# Side-chain swaps in a minibinder for a secreted Streptomyces protein

Our target is a secreted protein from Streptomyces, or possibly one domain of it: MSLVELIAEADERGLAASGLACLDRCVPLLGGDDEVLRPLWASLVEGREWEERLTKARAELGAADAEPTEAEDEACGLARRMLDAVPAQPAAGALREWADACSVAALQIHRLLDAADDGPGPVSARREGRTEGMSPLVAAELRRQVTVLELVAGHGAGGLRRALDVSTEGRRVLRAVVSRRARGRA

We start from this 66-residue minibinder: QEDEEDFEDEEDYEDYQAFVKSILRWAIENGRDLEAVVAYLRSLFKGTPFEKELDEFVRAFLAENA

Folding the sequences together gives this model.
């Protein structure tokens, strides 16, 4: 099943988890602490306080004023748009639009930061199942997005914990990429 | 000044390990030439503290996924 089909079939919790996971993996571009989005994950489990915890997360992530390299400017802009677009009210229609946007943005971020292969065509083709020629970072991110949606669809609250674990791994990968680029500039 | 900072944070090693795992998993799933992929990984970590551990980590990962 393609990623597009998985998002189309996801319920509200699955859509929220998918978007939050994409954003969480991209937190290194926003200069955030590993724990910054944990309250939002907890809100999905508890079913309360989403808007309050979103406001706090945005405040914490908005304090980072580091100037990125030009190569990182576009990726950082995509990550900021993901954060800015989080729905204050987790209604299914808004969540679906946001989850779709996050999926595309996260794949594009990984493409921008991957030095190995430019691949043919837009990242939207990867979401539809056209996976020939994917770069390693794009392929890994696509796999994570699929895994998160499958875990949440199959496992209730346990699925959310597993989705958080997948996102923690992906955040480490992206942080490694960002750290190496910073070292290369020293 | 500050050019002596070591890998003092275990999170840095975990980040690099997650990165290497992601690349190796991709290579296996897509039938890529593993020798070429390992050579690429060596070039990425050349001159870093992780360089000395990379070959052992790669060997262990491939043994588990054989």
């Amino acid at each position: 099943m393609s990623l597009v089909e998985l998002i189309a079939e996801a319920d509200e919790r699955g859509l929220a988890a998918s978007g939050l996971a994409c954003l969480d993996r991209c937190v290194p571009l926003l200069g955030g602490d590993d724990e910054v989005l944990r309250p939002l994950w907890a809100s999905l489990v508890e079913g309360r306080e989403w808007e309050e915890r979103l406001t706090k997360a945005r405040a914490e992530l908005g304090a980072a004023d580091a100037e990125p390299t030009e190569a990182e400017d576009e990726a950082c802009g995509l990550a900021r748009r993901m954060l800015d677009a989080v729905p204050a009210q987790p209604a299914a229609g808004a969540l679906r639009e946001w989850a779709d946007a996050c999926s595309v943005a996260a794949l594009q971020i990984h493409r921008l930061l991957d030095a190995a292969d430019d691949g043919p065509g837009p990242v939207s083709a990867r979401r539809e199942g056209r996976t020939e020629g994917m770069s390693p970072l794009v392929a890994a991110e696509l796999r994570r997005q699929v895994t998160v949606l499958e875990l949440v669809a199959g496992h209730g609250a346990g699925g959310l914990r597993r989705a958080l674990d997948v996102s923690t791994e992906g955040r480490r990968v992206l942080r490694a990429v960002v750290s190496r680029r910073a070292r290369g500039r020293a | 000044q500050e050019d002596e900072e070591d890998f003092e944070d275990e999170e840095d090693y975990e980040d690099y390990q997650a990165f290497v795992k992601s690349i190796l998993r991709w290579a296996i799933e897509n039938g890529r030439d593993l020798e070429a992929v390992v050579a690429y990984l060596r070039s990425l970590f050349k001159g870093t503290p992780f360089e000395k551990e990379l070959d052992e980590f790669v060997r262990a990962f491939l043994a588990e996924n054989a």

Every structure and binding effect we discuss is a computed prediction, not a measurement.

## L44F

Let's begin in the binder's second helix, where L44 rests against the target's R180 and hydrogen-bonds to it through the backbone. Here's what L44F does to this binder: it raises predicted affinity by a wide margin.

F44 keeps both interactions and also reaches the target's V177. The larger ring probably covers hydrophobic surface that leucine leaves open. This candidate becomes the parent, the design on which we make the next swap.

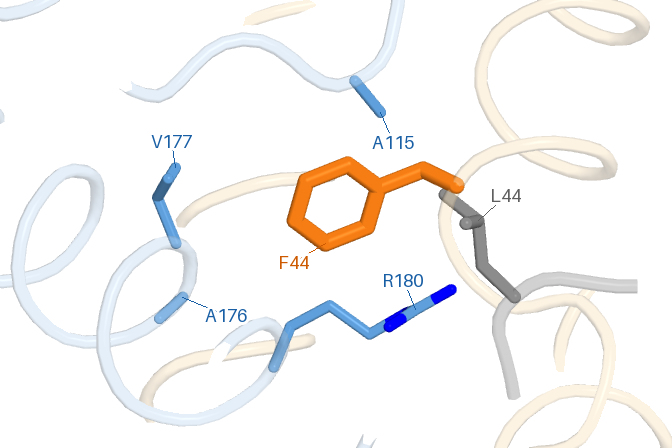
L44F beside the target's V177 and R180, with the old side chain in gray, the new one in orange and target residues in blue. These views use one predicted model apiece and draw its polar contacts as dashes; some don't hold up in repeat predictions, and the text doesn't count them.

## Y40W

One turn back along that helix, Y40 hydrogen-bonds to the target's D114 and lies against A116 and P136. We enter the Y40W variant as an impaired binder, according to the prediction.

Tryptophan holds on to P136 and picks up L137, but lets go of D114 and A116. A new hydrogen bond from the binder's D12 to the target's S179 does not make up for it. The site seems to suit tyrosine's shape and hydroxyl, so Y40 stays.

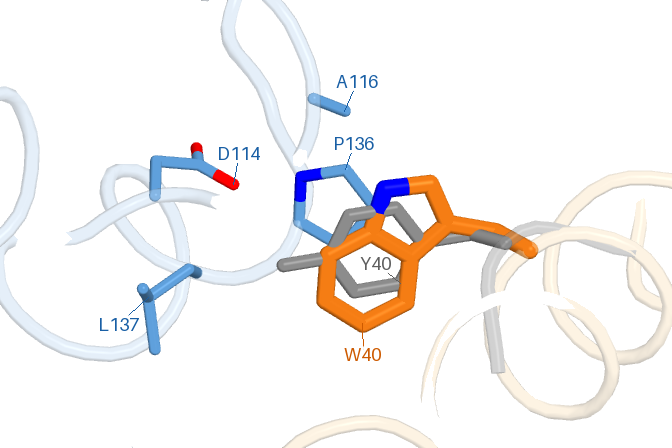
Y40W with the target's D114, A116, P136 and L137.

## R25N

Over in the binder's first helix, R25 forms a salt bridge with the target's E169. There is reason to expect that R25N makes binding neither stronger nor weaker.

Asparagine finds no lasting partner, so the bridge is apparently dispensable. Perhaps water competes for those charges, or nearness to the target's positive R143 offsets the attraction. The parent stands.

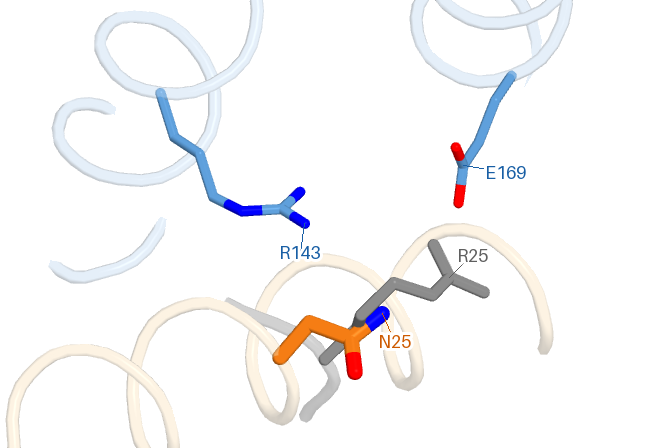
R25N with the target's R143 and E169.

## F19D

F19, also in the first helix, sits against the target's L137, V173 and V177. The computed verdict on F19D is sharply reduced binding.

This candidate cannot be placed reliably on the target, so we have no new contacts to read. The likely trouble is that a carboxylate must give up its water to enter a hydrophobic patch offering nothing in return. We leave it behind.

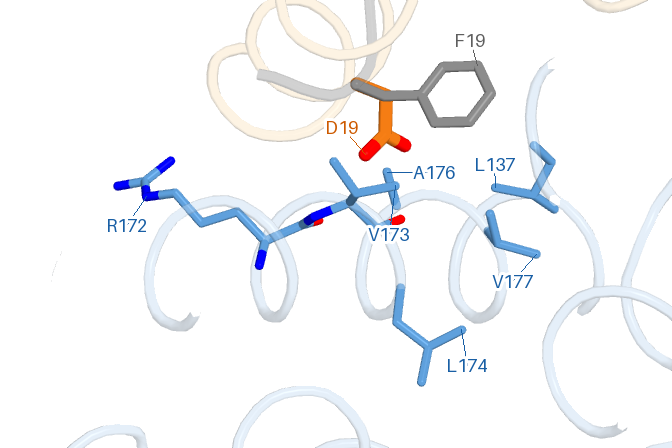
F19D laid onto the earlier design's pose, near the target's L137, V173 and V177.

## F7M

Toward the binder's N-terminus, F7 leans on the target's R183. Here's what F7M does: it leaves predicted affinity about where it was.

Methionine does not settle against the target, while the binder's T48 now meets the target's R180. The ring's contact looks peripheral, and we keep the parent.

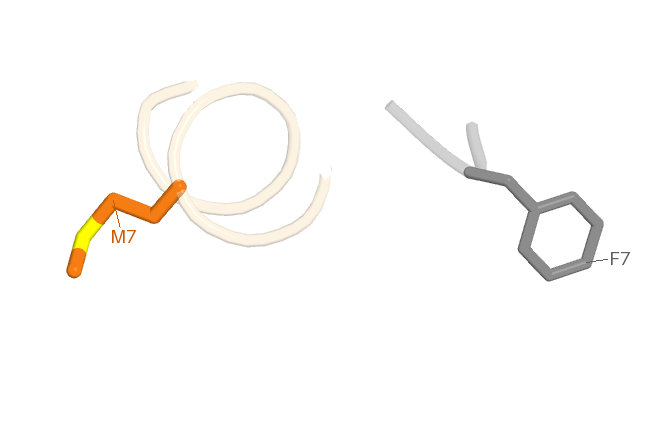
F7M, with the old binder laid onto the new pose and no target residue close enough to draw.

## E14K

Now we reverse a charge. E14, in the first helix, has a salt bridge to the target's R172. Our entry for the E14K variant reads: improved binder, as modelled.

Lysine lies against R172 despite their like charges. Meanwhile the binder's E11 takes up a salt bridge with R172, and its T48 touches the target's R180. This stretch of the binder is very acidic, so it may be able to spare one glutamate and profit from the rearrangement. E14K goes into the parent.

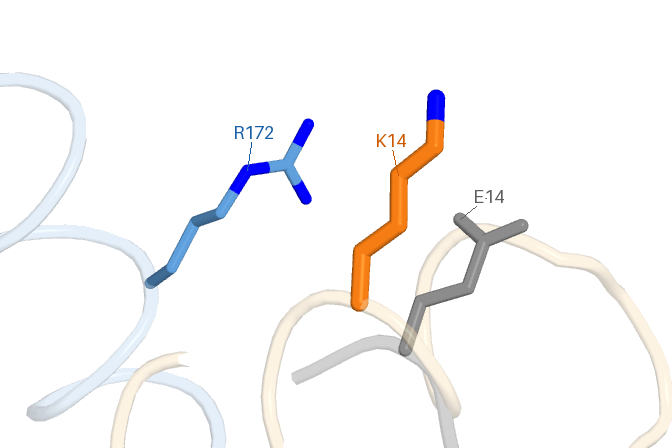
E14K next to the target's R172.

## D15F

Next door, D15 nestles against the target's R172, R175 and A176, with salt bridges to both arginines. There is reason to expect that D15F makes binding much weaker.

No dependable bound arrangement emerges. A bulky, nonpolar ring presumably fits poorly where a small polar group sits between arginines. The parent keeps D15.

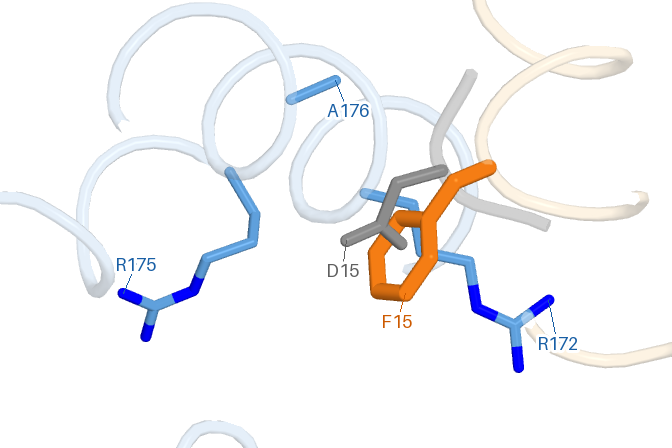
D15F with the target's R172, R175 and A176.

## E8Y

E8, early in the first helix, only grazes the target's R183. The predicted verdict on E8Y is essentially unchanged binding.

Tyrosine makes no persistent contact, and the binder's E11 comes near a like charge, the target's D34. Position 8 seems too far out to matter much, and we pass on the swap.

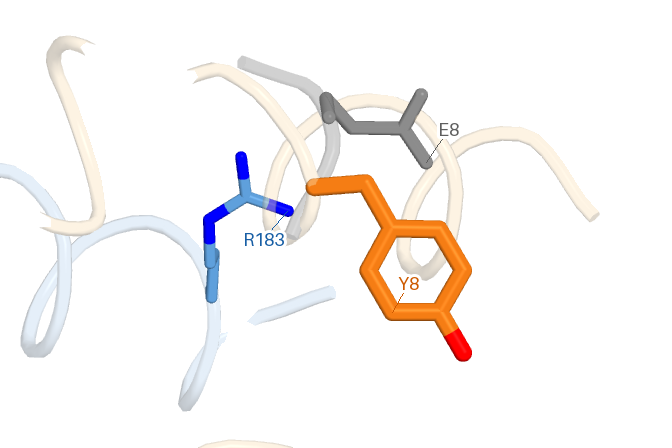
E8Y near the target's R183.

## K21R

K21 is in the first helix but has no regular partner on the target. Here's what K21R does: it keeps computed affinity about the same.

Arginine does form a salt bridge with the target's E169. Recall that removing a bridge to E169 also made little difference, which suggests that pairing with this glutamate is worth little. We stay with the parent.

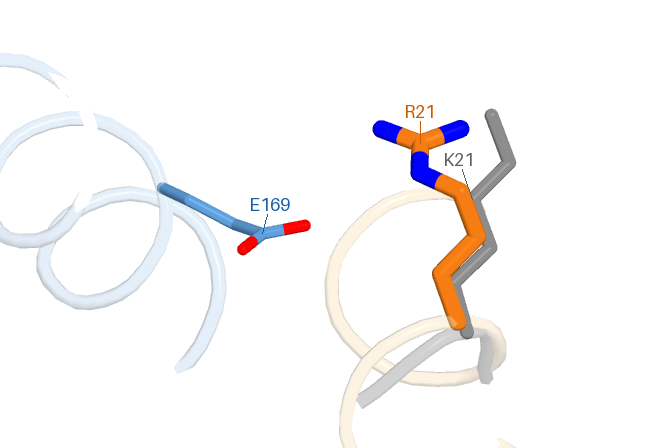
K21R with the target's E169.

## F44Y+K46E

Here we make two swaps together. F44 contacts the target's V177 and R180, and both it and K46, in the following loop, make backbone hydrogen bonds to R180. The F44Y+K46E variant goes down as a predicted impaired binder.

Those contacts survive, and Y44 adds the target's A115. Elsewhere, the binder's D12 loses its salt bridge to the target's R183, and its E29 no longer rests against the target's R143. Burying a hydroxyl could be costly, as could the charge reversal, but we cannot separate them. Neither swap is kept.

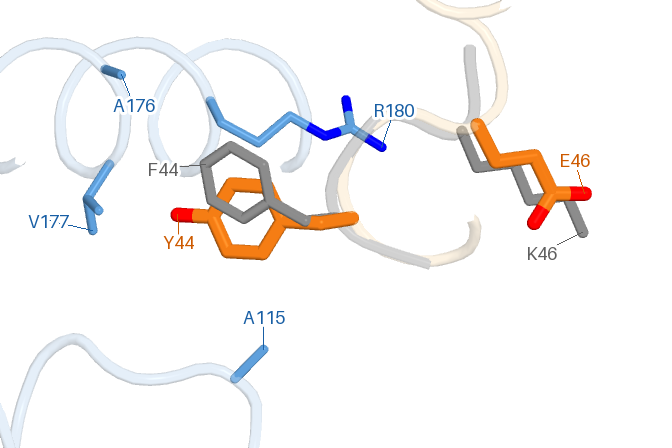
F44Y+K46E with the target's A115, A176, V177 and R180.

## D15N

We return to D15, with its salt bridges to the target's R172 and R175 and its contact with A176. There is reason to expect that D15N leaves binding neither stronger nor weaker.

Asparagine touches the same residues and hydrogen-bonds to R172. The binder's Y16 and F19 gain contacts with the target's R183 and A176, respectively, while its K46 and T48 release R180. Set beside D15F, this suggests that small size and polarity matter more here than charge. The parent is unchanged.

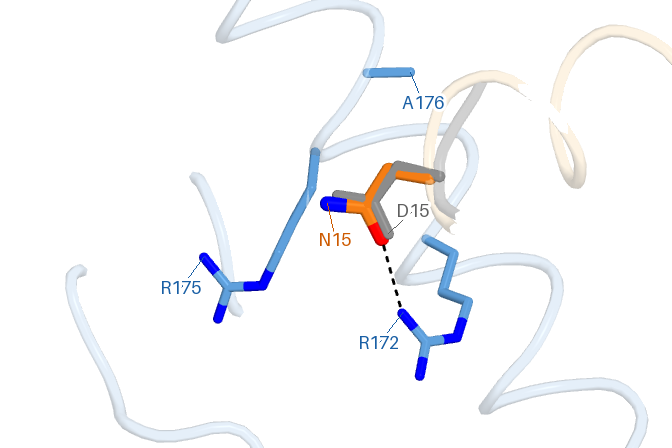
D15N with the target's R172, R175 and A176.

## I23V

Further along the first helix, I23 presses against the target's P136. The modelled verdict on I23V is reduced binding.

Valine, one carbon shorter, only brushes the proline. The binder's Y16 gains the target's R180, but its D12 parts from R183, and its R25 from R143 and E169. Since R25 looks dispensable, the looser fit at P136 is the likelier cause. We keep isoleucine.

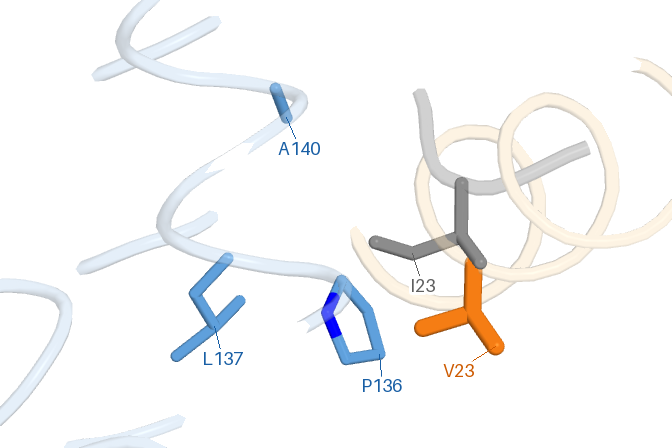
I23V with the target's P136, L137 and A140.

## S43N

S43, in the second helix, makes no consistent contact with the target. Here's what S43N does: it holds predicted affinity roughly level.

Asparagine just reaches the target's R180, probably too lightly to count. We carry on with the same parent.

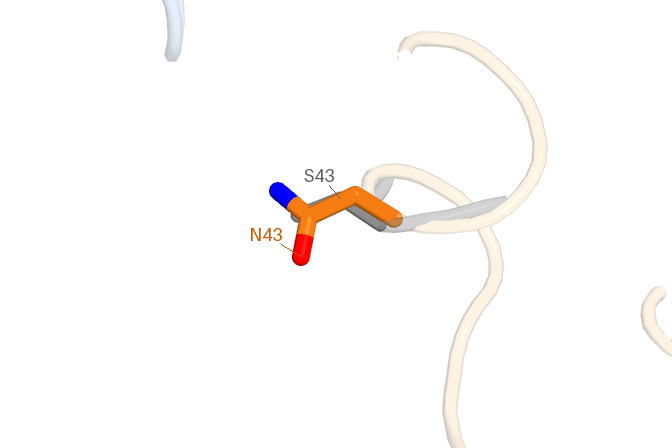
S43N, with no target residue close enough to draw.

## F19V+F61Y

F19 lies against the target's L137, V173 and V177, whereas F61, in the third helix, does not engage the target. The entry for F19V+F61Y is an improved binder, by prediction.

V19 touches only V173, and Y61 stays out of the interface. The binder also gives up the D12 salt bridge to the target's R183 and the K46 and T48 contacts with R180. So the contacts do not explain the gain, and we cannot credit either swap alone. Unlike aspartate, valine at least keeps position 19 hydrophobic. Both swaps enter the parent.

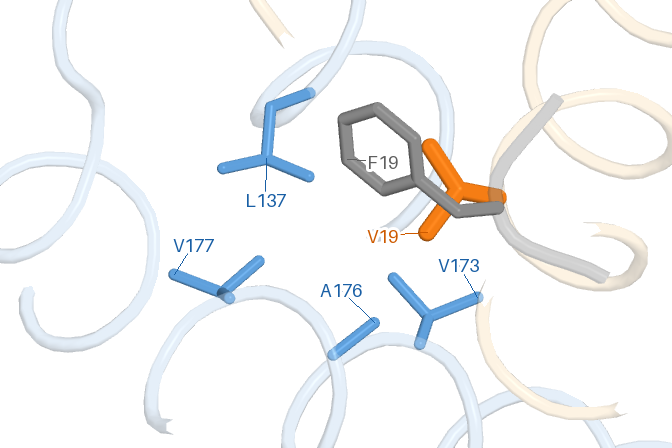
The F19V swap with the target's L137, V173, A176 and V177.

## V38I

V38 is a second-helix residue with no stable hold on the target. There is reason to expect that V38I neither strengthens nor weakens binding.

Isoleucine stays clear of the target too, which likely explains the indifference. The binder's E29 stops leaning on the target's R143, at no evident cost. We retain valine.

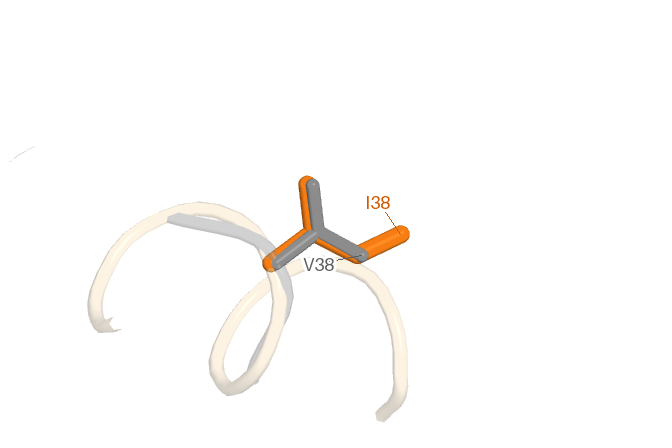
V38I, with no target residue near enough to show.

## E4F

E4, near the start of the first helix, has no sustained contact with the target. The computed verdict on E4F is practically unchanged binding.

Phenylalanine finds no partner either, and a hydrophobic ring presumably offers little with nothing to cover. The parent stands.

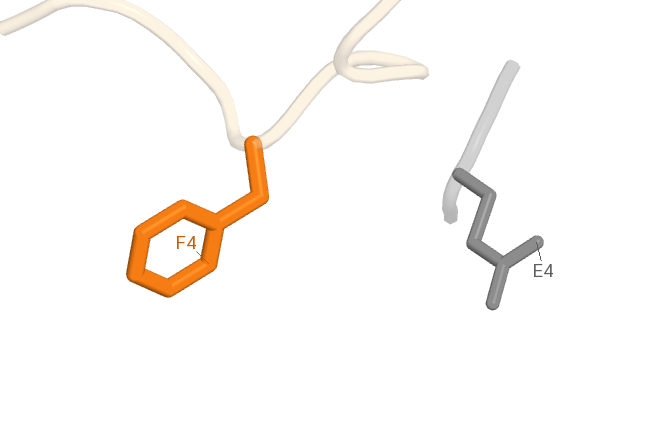
E4F, with the old binder laid onto the new pose and no target residue within drawing range.

## What this target wants from a binder

Our best design carries L44F+E14K+F19V+F61Y. Its interface is modelled with confidence, and it is predicted to bind far better than the starting design.

Its sequence is: QEDEEDFEDEEDYKDYQAVVKSILRWAIENGRDLEAVVAYLRSFFKGTPFEKELDEFVRAYLAENA

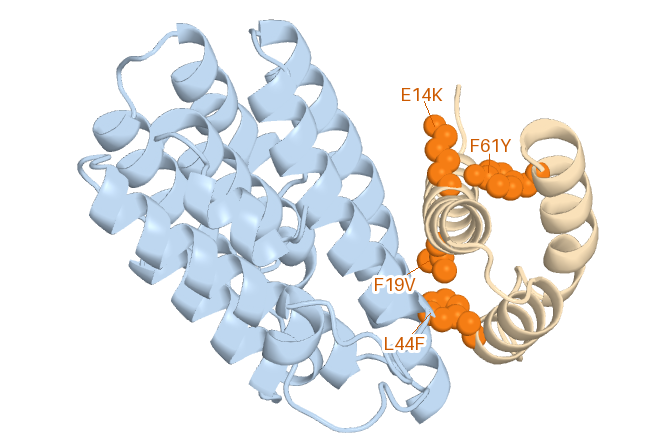
The whole final complex, with the target in pale blue, the binder in pale orange and side chains that differ from the start as orange spheres.

So what do the predictions favor? On the binder's second helix, they favor phenylalanine at 44, against the target's V177 and R180, and tyrosine at 40, linking D114 with A116 and P136. On the first helix, they favor isoleucine at 23 to reach the target's P136, and a hydrophobic residue at 19 facing V173, where valine serves in the company of Y61.

Around the target's R172 and R175, they favor a small polar residue at binder position 15, either aspartate or asparagine, and lysine over glutamate at 14, with E11 pairing with R172. The binder's A18, S22, W26 and E29 also meet the target, at R172, R144, P136 and A139, and R143 respectively, but their preferences are untested.

The predictions argue against aspartate at 19, a bulky ring at 15, a shorter side chain at 23, tryptophan at 40 and the F44Y+K46E combination. Salt bridges to the target's E169 and swaps on the fringe make little computed difference. What the predictions chiefly favor is a well-fitted hydrophobic center, with a compact polar side chain where the binder meets the target's R172 and R175.